Researcher: The target is a putative bacterial toxin of the PIN family, from a toxin-antitoxin system, possibly just one domain of it: MQGTEVKRIVLDTNVTVSAFFWNGNSRKIYELAKRNKIKILYSKEIEAELIRVLSYKKFGLSPHEIIPLVNDFRKTATLINIKSKIHIIKEDPTDNIFIECAINGKAKYIISGDHHLLEQKNFQGIDILKPKDFLEF

The starting design is a 70-residue minibinder: MSERERRLRLGIRFGMNLVADYERETGVPPDRDTVKRILMKYLGFEDDDADVMAPLVMAELARERRRRRQ

Predicted structure:
Amino acid sequence: MQGTEVKRIVLDTNVTVSAFFWNGNSRKIYELAKRNKIKILYSKEIEAELIRVLSYKKFGLSPHEIIPLVNDFRKTATLINIKSKIHIIKEDPTDNIFIECAINGKAKYIISGDHHLLEQKNFQGIDILKPKDFLEF
Amino acid sequence: MSERERRLRLGIRFGMNLVADYERETGVPPDRDTVKRILMKYLGFEDDDADVMAPLVMAELARERRRRRQ
């Protein structure tokens, strides 16, 4: 870890969801961003995906429960404008939104529990890690 | 109640909803390993966290079902 440089990371949606619902490693990472020790980056596409996932009927969340979670995420994370679209992962196009954000936002890490993203391991100098592995740096 | 306790209770509630949904769709109650996989898939839990949460979800669901029989 470099001296004063703040690490810039992207969270996949399930990591963000886990941070809302459990006091585990994803929550520890989210708290680091709240204390300005790291920067969590997001895009409009990532925000839309988060809202879509939180809106799944099987979760049983009301709008009154969803809105505060999304607002907390917006306050905690930094919005990146996507200038260039990326079409790299054909098997799951949704995974491309995290890579796009990481490239456009100059993130060093993508934090994920998703098998498809983790299989990439590294993309153009961006490391794809589980929450536990990120915290062990 | 602390925010940590609120997150735990919220996680258990949503885990119970996911288990009930699984039972409706498949017709059978999931075993502990299946509950663990459901939590990892839909709530983003890591393996170790799902190991802790799965029995909590199952116990609370069993407790709730016993109350309904009274």
């Amino acid at each position: 870890m470099q001296g004063t440089e703040v690490k810039r990371i992207v969270l996949d949606t399930n990591v963000t969801v886990s941070a809302f619902f459990w006091n585990g490693n994803s929550r520890k990472i989210y708290e680091l961003a709240k204390r300005n020790k790291i920067k969590i980056l997001y895009s409009k596409e990532i925000e839309a995906e988060l809202i879509r996932v939180l809106s799944y009927k099987k979760f049983g969340l009301s709008p009154h429960e969803i809105i505060p979670l999304v607002n907390d995420f917006r306050k905690t994370a930094t919005l990146i404008n996507i200038k260039s679209k990326i079409h790299i992962i054909k098997e799951d196009p949704t995974d491309n939104i995290f890579i796009e954000c990481a490239i456009n936002g100059k993130a060093k890490y993508i934090i994920s529990g998703d098998h498809h993203l983790l299989e990439q391991k590294n993309f153009q100098g961006i490391d794809i890690l589980k929450p536990k592995d990120f915290l062990e740096f | 109640m602390s925010e940590r306790e609120r997150r735990l209770r919220l996680g258990i509630r949503f885990g119970m909803n996911l288990v009930a949904d699984y039972e409706r769709e498949t017709g059978v109650p999931p075993d502990r390993d299946t509950v663990k996989r459901i939590l990892m898939k839909y709530l983003g839990f890591e393996d170790d966290d799902a190991d802790v949460m799965a029995p909590l979800v199952m116990a609370e669901l069993a407790r709730e079902r016993r109350r309904r029989r009274q």

Where do they meet?

Modeller: The site combines the target's Phe20, Phe21, Trp22, Phe59 and Leu61 with polar and charged residues such as Asn23, Asn25, Arg27, Lys58 and Lys132. The binder's first helix runs across it, while its second and third helices and the loop between them also reach the target. These structures and binding effects are all computed, and however believable, none is measured. Each mutant is compared with the parent, the best design up to that point.

Researcher: What does Leu18→Val do in the binder's first helix?

Modeller: It is predicted to leave binding about the same. Leu18 rests against the target's Lys58 and Phe59, whereas the shorter valine makes no steady contact. The binder's Phe14 and Asn17 pick up contacts with Lys58, which may compensate. The parent stays.

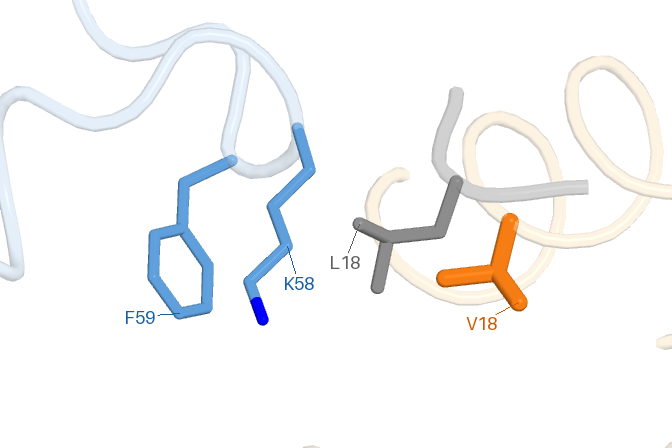
Leu18→Val beside the target's Lys58 and Phe59, with the old side chain gray, the new one orange and target residues blue. Each close-up shows one of several predicted models, with close polar atoms joined by dashes; the text goes by what most predictions agree on, which may be fewer bonds.

Researcher: And its neighbor, Val19→Ala?

Modeller: No real change in binding is predicted. Neither side chain has a lasting contact with the target, so trimming this position probably has little to disturb. Val19 stays.

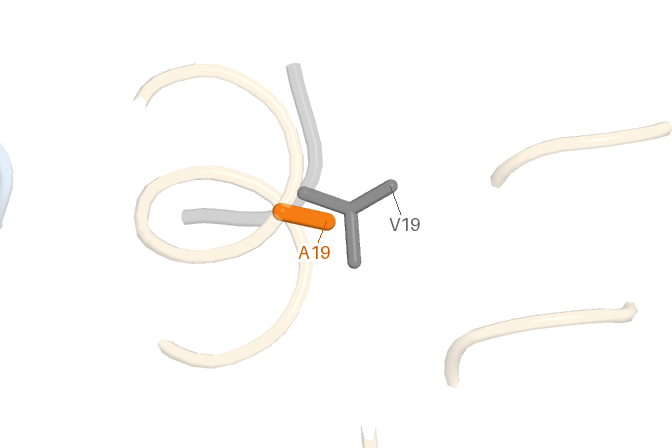
Val19→Ala, with no target residue near enough to be drawn.

Researcher: What about Glu46→Tyr, in the binder's loop?

Modeller: Predicted binding holds level. Glu46 hydrogen-bonds to the target's Asn25 and the backbone of Lys132, and leans on Pro131. Tyrosine gives up those bonds but forms one to the backbone of the target's Gly113, while lying against Val15 and Pro131. One set of contacts seems to substitute for another, and the parent keeps glutamate.

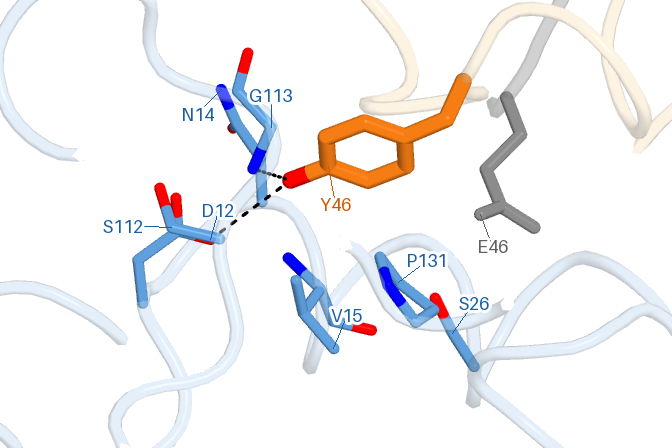
Glu46→Tyr among target residues including Val15, Gly113 and Pro131.

Researcher: How does Val52→Leu fare in the third helix?

Modeller: This substitution is predicted to be neutral. Both residues sit against the target's Trp22, and leucine's extra carbon finds no new partner. Either aliphatic side chain appears adequate, so valine remains.

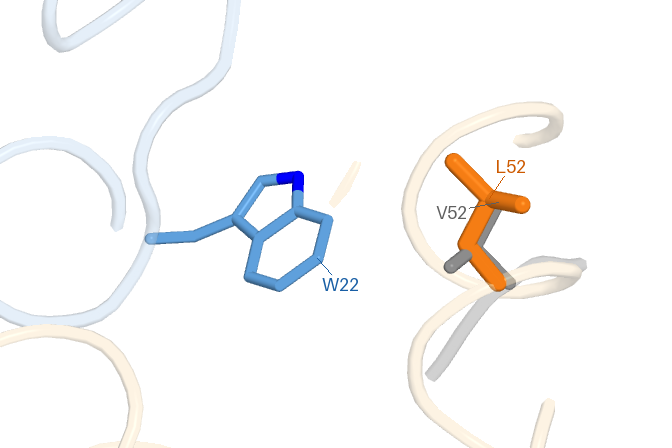
Val52→Leu next to the target's Trp22.

Researcher: Back on the first helix, what happens with Arg7→Trp?

Modeller: It is predicted to impair binding. Arg7 lies against the target's Phe20 and hydrogen-bonds to Asn23, despite the like charge of the target's Arg27 nearby. The mutant has no reliable bound arrangement, so its contacts cannot be interpreted. Possibly a rigid ring cannot reproduce arginine's combination of a flexible stem and a polar tip. Arg7 stays.

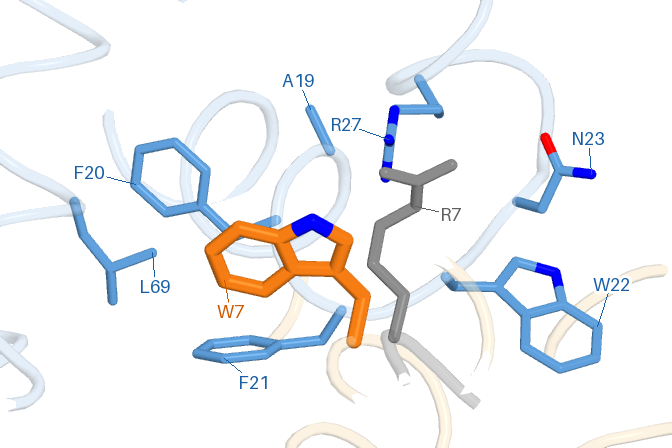
Arg7→Trp near the target's Phe20, Asn23 and Arg27.

Researcher: What comes of Phe45→Glu in the loop?

Modeller: Binding is predicted to stay much as it is. Phe45 contacts the target's Trp22, while glutamate merely grazes the target's Ser18. The binder's Phe14 and Leu43 now meet Trp22, perhaps making up the difference, although its Arg4 loses hold of the target's Asn23. The mutant is not carried forward.

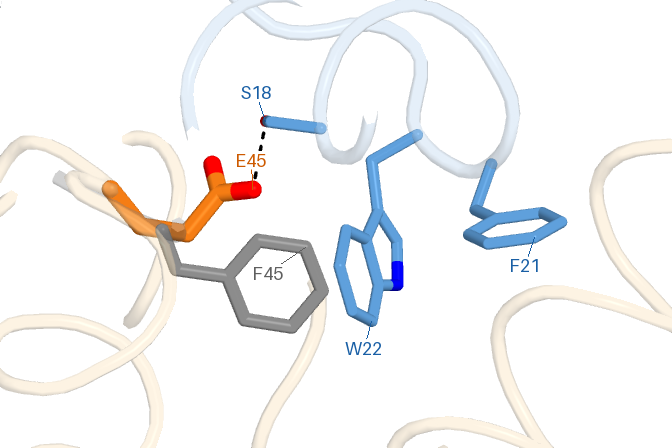
Phe45→Glu with the target's Ser18, Phe21 and Trp22.

Researcher: And Leu8→Asn, on the first helix?

Modeller: That is predicted to improve binding greatly. Leu8 offers only nonpolar contact with the target's Trp22. Asparagine keeps contact with that ring and also hydrogen-bonds to both the side chain and backbone of the target's Asn23. Its amide, which can donate and accept hydrogen bonds, probably suits this boundary between aromatic and polar surface. The binder's Gly11 also gains a backbone hydrogen bond with the target's Phe21. This mutant becomes the parent.

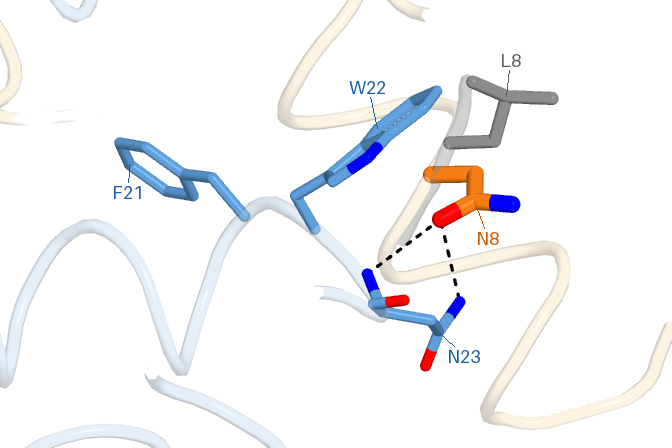
Leu8→Asn beside the target's Phe21, Trp22 and Asn23.

Researcher: With Asn8 in place, what does Phe45→Leu do?

Modeller: The substitution is predicted to improve binding. Phenylalanine here touches the target's Ser18 and Trp22; leucine keeps only Trp22, and the binder's Tyr42 gains contact with the target's Lys58. A smaller hydrophobic residue may let the loop settle better while still covering the tryptophan, something glutamate does not do. The contacts alone leave that uncertain. Leu45 joins Asn8 in the parent.

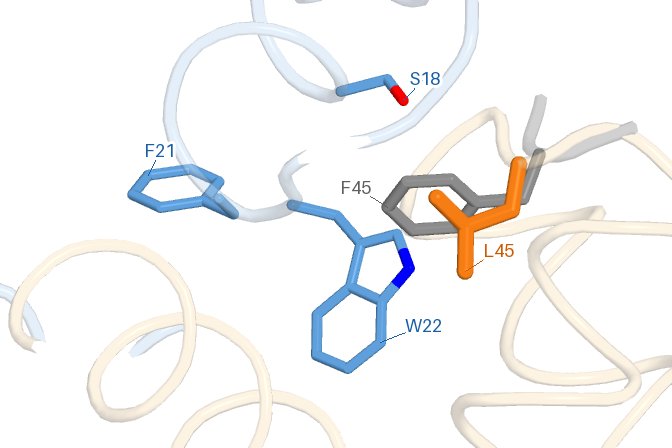
Phe45→Leu facing the target's Ser18, Phe21 and Trp22.

Researcher: What about Arg4→Ala, near the binder's N-terminus?

Modeller: It makes little difference to predicted binding. Arg4 touches the target's Asn23, but its hydrogen bond to that residue comes from the backbone, which alanine retains. The binder's Asn8 also settles against Asn23, so the long side chain looks dispensable. The parent is unchanged.

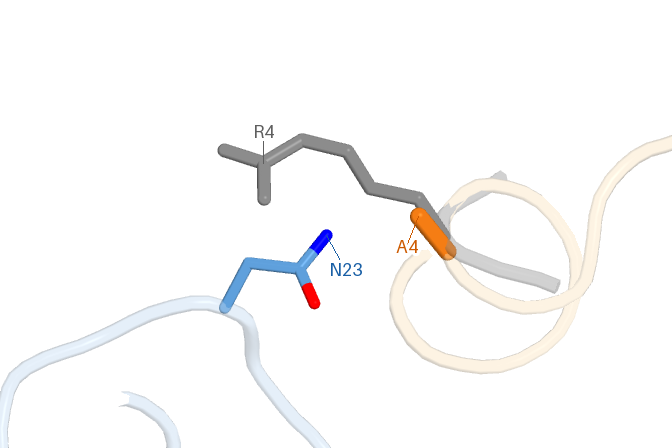
Arg4→Ala by the target's Asn23.

Researcher: And Leu56→Lys, in the third helix?

Modeller: Neither a gain nor a loss in binding is predicted. Lysine rests on the target's Trp22 just as leucine does, presumably using the hydrocarbon stretch below its charged tip. Leu56 is retained.

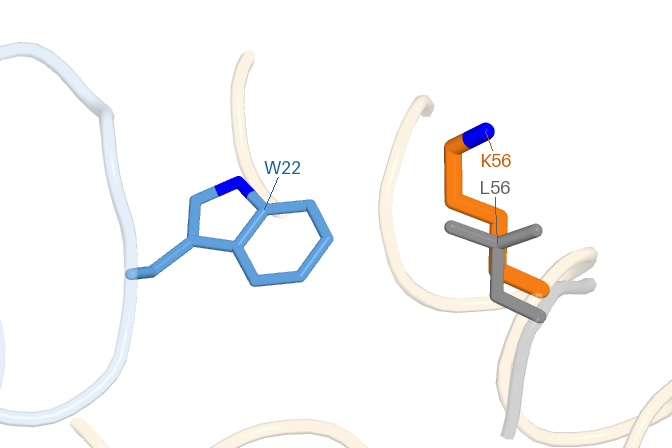
Leu56→Lys alongside the target's Trp22.

Researcher: What is the effect of Gly11→Ile in the first helix?

Modeller: It is predicted to impair binding severely. Gly11 just brushes the target's Phe21, and the mutant yields no trustworthy placement on the target. Glycine's lack of a side chain likely allows the helix to approach closely, and a bulky, branched isoleucine would get in the way. A light contact need not mean there is room to fill. Glycine stays.

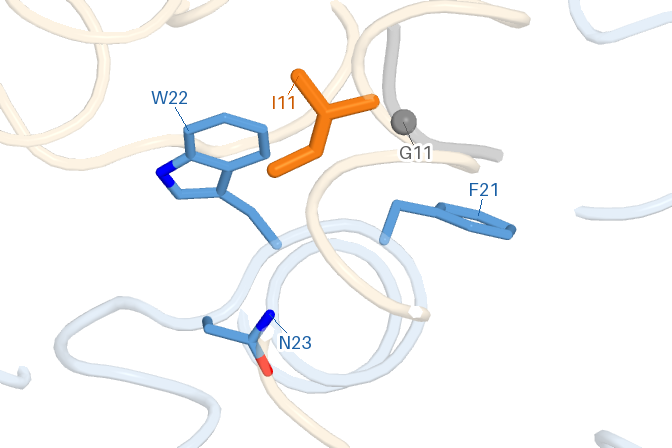
Gly11→Ile, overlaid on the parent's pose, with the target's Phe21, Trp22 and Asn23.

Researcher: How does Arg7→Phe compare with the parent?

Modeller: This mutant is predicted to impair binding by a wide margin. In the parent, Arg7 spans the target's Phe20, Phe21, Trp22 and Arg27 and hydrogen-bonds to Asn23. Phenylalanine keeps only Phe20 and Arg27, and the binder's Arg4 and Asn8 each lose a hydrogen bond to Asn23 too. Together with the tryptophan result, this suggests that arginine's reach and hydrogen bonding outweigh any repulsion from Arg27. The parent keeps it.

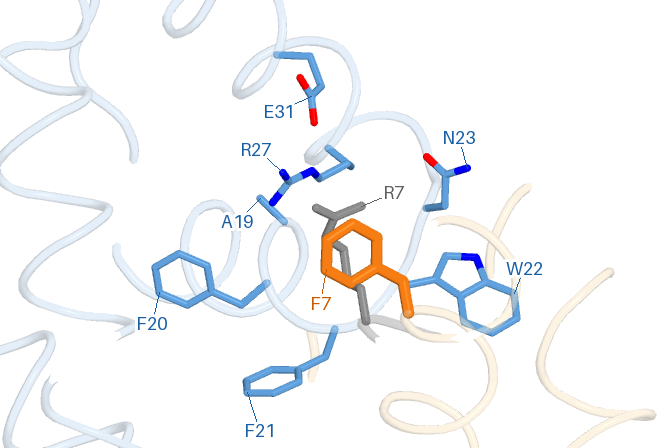
Arg7→Phe amid target residues including Phe20, Phe21, Trp22, Asn23 and Arg27.

Researcher: Returning to the loop, what about Glu46→Met?

Modeller: A large impairment of binding is predicted. Methionine has similar length but cannot replace glutamate's hydrogen bonds to the target's Asn25 and Lys132 backbone, and it only skims that patch. The salt bridge from the binder's Asp48 to Lys132 disappears as well. Glu46 probably anchors this stretch of the binder, and it stays.

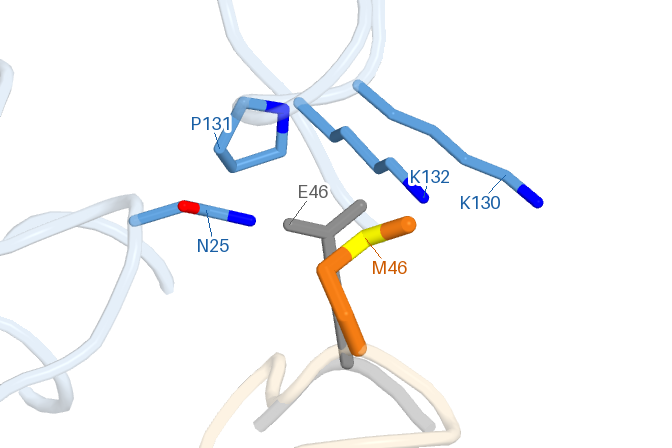
Glu46→Met near the target's Asn25, Lys130, Pro131 and Lys132.

Researcher: And Glu46→Val?

Modeller: Valine is also predicted to impair binding sharply. The complex is too uncertain to assign contacts, but this short, nonpolar side chain cannot supply glutamate's hydrogen bonds. Tyrosine, tolerated in the starting design, finds a replacement bond, so the position may need reach and a polar tip more than a negative charge. Glutamate remains.

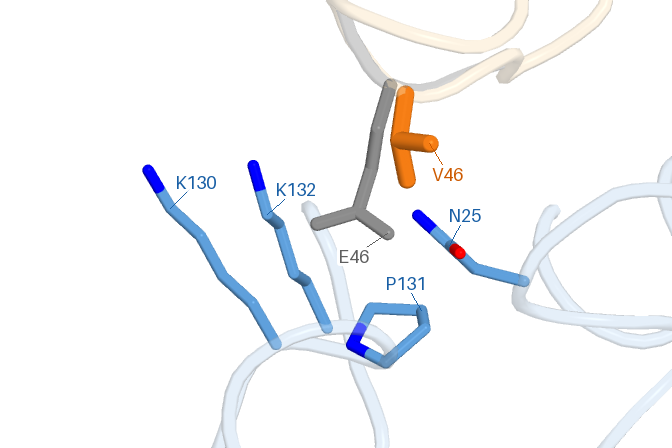
Glu46→Val, overlaid on the parent's pose, with the target's Asn25, Lys130, Pro131 and Lys132.

Researcher: What does Leu18→Glu do?

Modeller: Predicted binding is essentially unaffected. Leu18 lies against the target's Lys58, whereas glutamate hardly reaches it and forms no salt bridge despite the opposite charge. The binder's Tyr42 also lets go of Lys58. As with valine, losing the leucine contact appears to cost little. The parent stays.

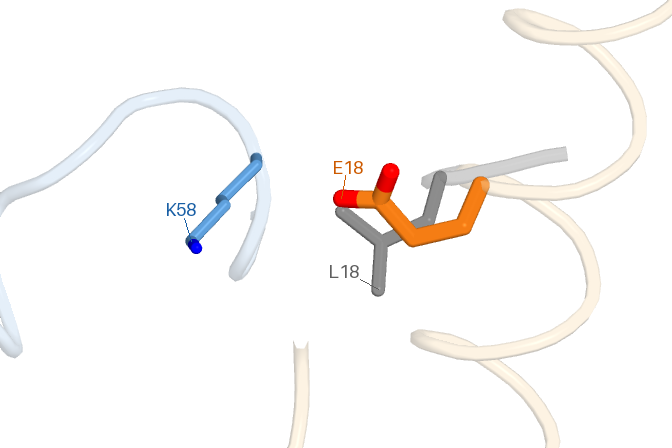
Leu18→Glu opposite the target's Lys58.

Researcher: And Phe14→Val, midway along the first helix?

Modeller: It is predicted to improve binding substantially. Valine touches the same target residues as phenylalanine: Phe21, Phe59 and Leu61. Farther along the helix, the binder's Leu18 regains the target's Phe59 and its Asp21 meets Lys58, though Arg7 loses contact with Trp22. The smaller side chain may let the helix sit more snugly on this hydrophobic patch. The mutant becomes the parent.

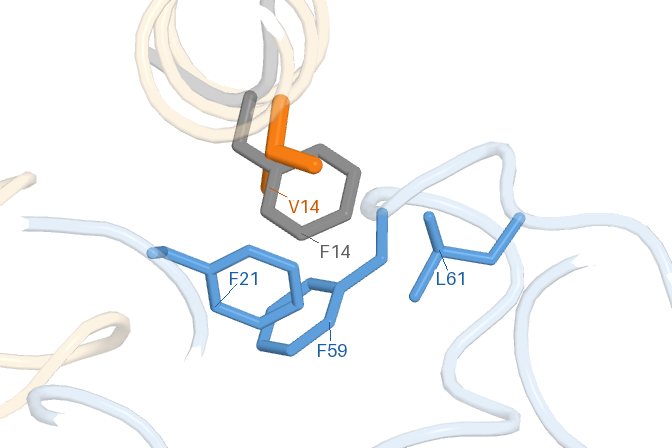
Phe14→Val against the target's Phe21, Phe59 and Leu61.

Researcher: Which design comes out best overall?

Modeller: The one carrying Leu8→Asn + Phe14→Val + Phe45→Leu. It is predicted to bind far better than the starting design, and its interface is modelled with confidence.

Its sequence is: MSERERRNRLGIRVGMNLVADYERETGVPPDRDTVKRILMKYLGLEDDDADVMAPLVMAELARERRRRRQ

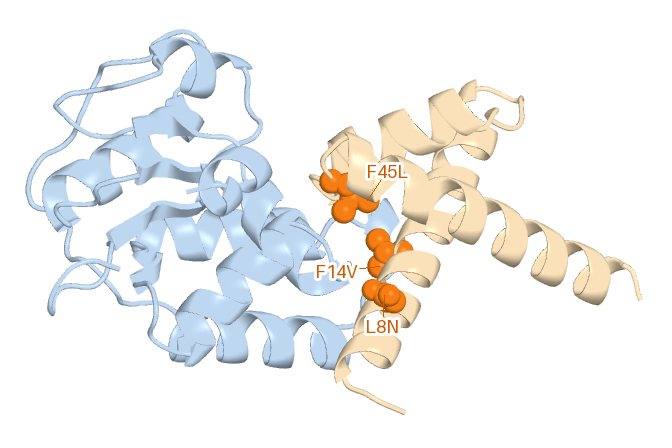
The whole final complex, with the target pale blue, the binder pale orange and the side chains that differ from the start as orange spheres.

Researcher: So what does this target want from a binder?

Modeller: The predictions favor modestly sized hydrophobic residues over its aromatic surface, with hydrogen bonds at the edges. Binder position 14 does better with valine than phenylalanine against the target's Phe21, Phe59 and Leu61. Position 45 does best with leucine against the target's Trp22, which the binder's Val52, Met53 and Leu56 also cover. Glycine at position 11 appears to provide clearance beside Phe21.

On the polar side, they favor the binder's Arg7 and Asn8 bonding to the target's Asn23, and its Glu46 bonding to the target's Asn25 and Lys132 backbone. Binder positions 4, 18, 19, 52 and 56 tolerate the substitutions tried, without predicted gain. The changes to avoid are aromatic rings at position 7, bulk at position 11, and nonpolar side chains at position 46 that cannot replace glutamate's hydrogen bonds.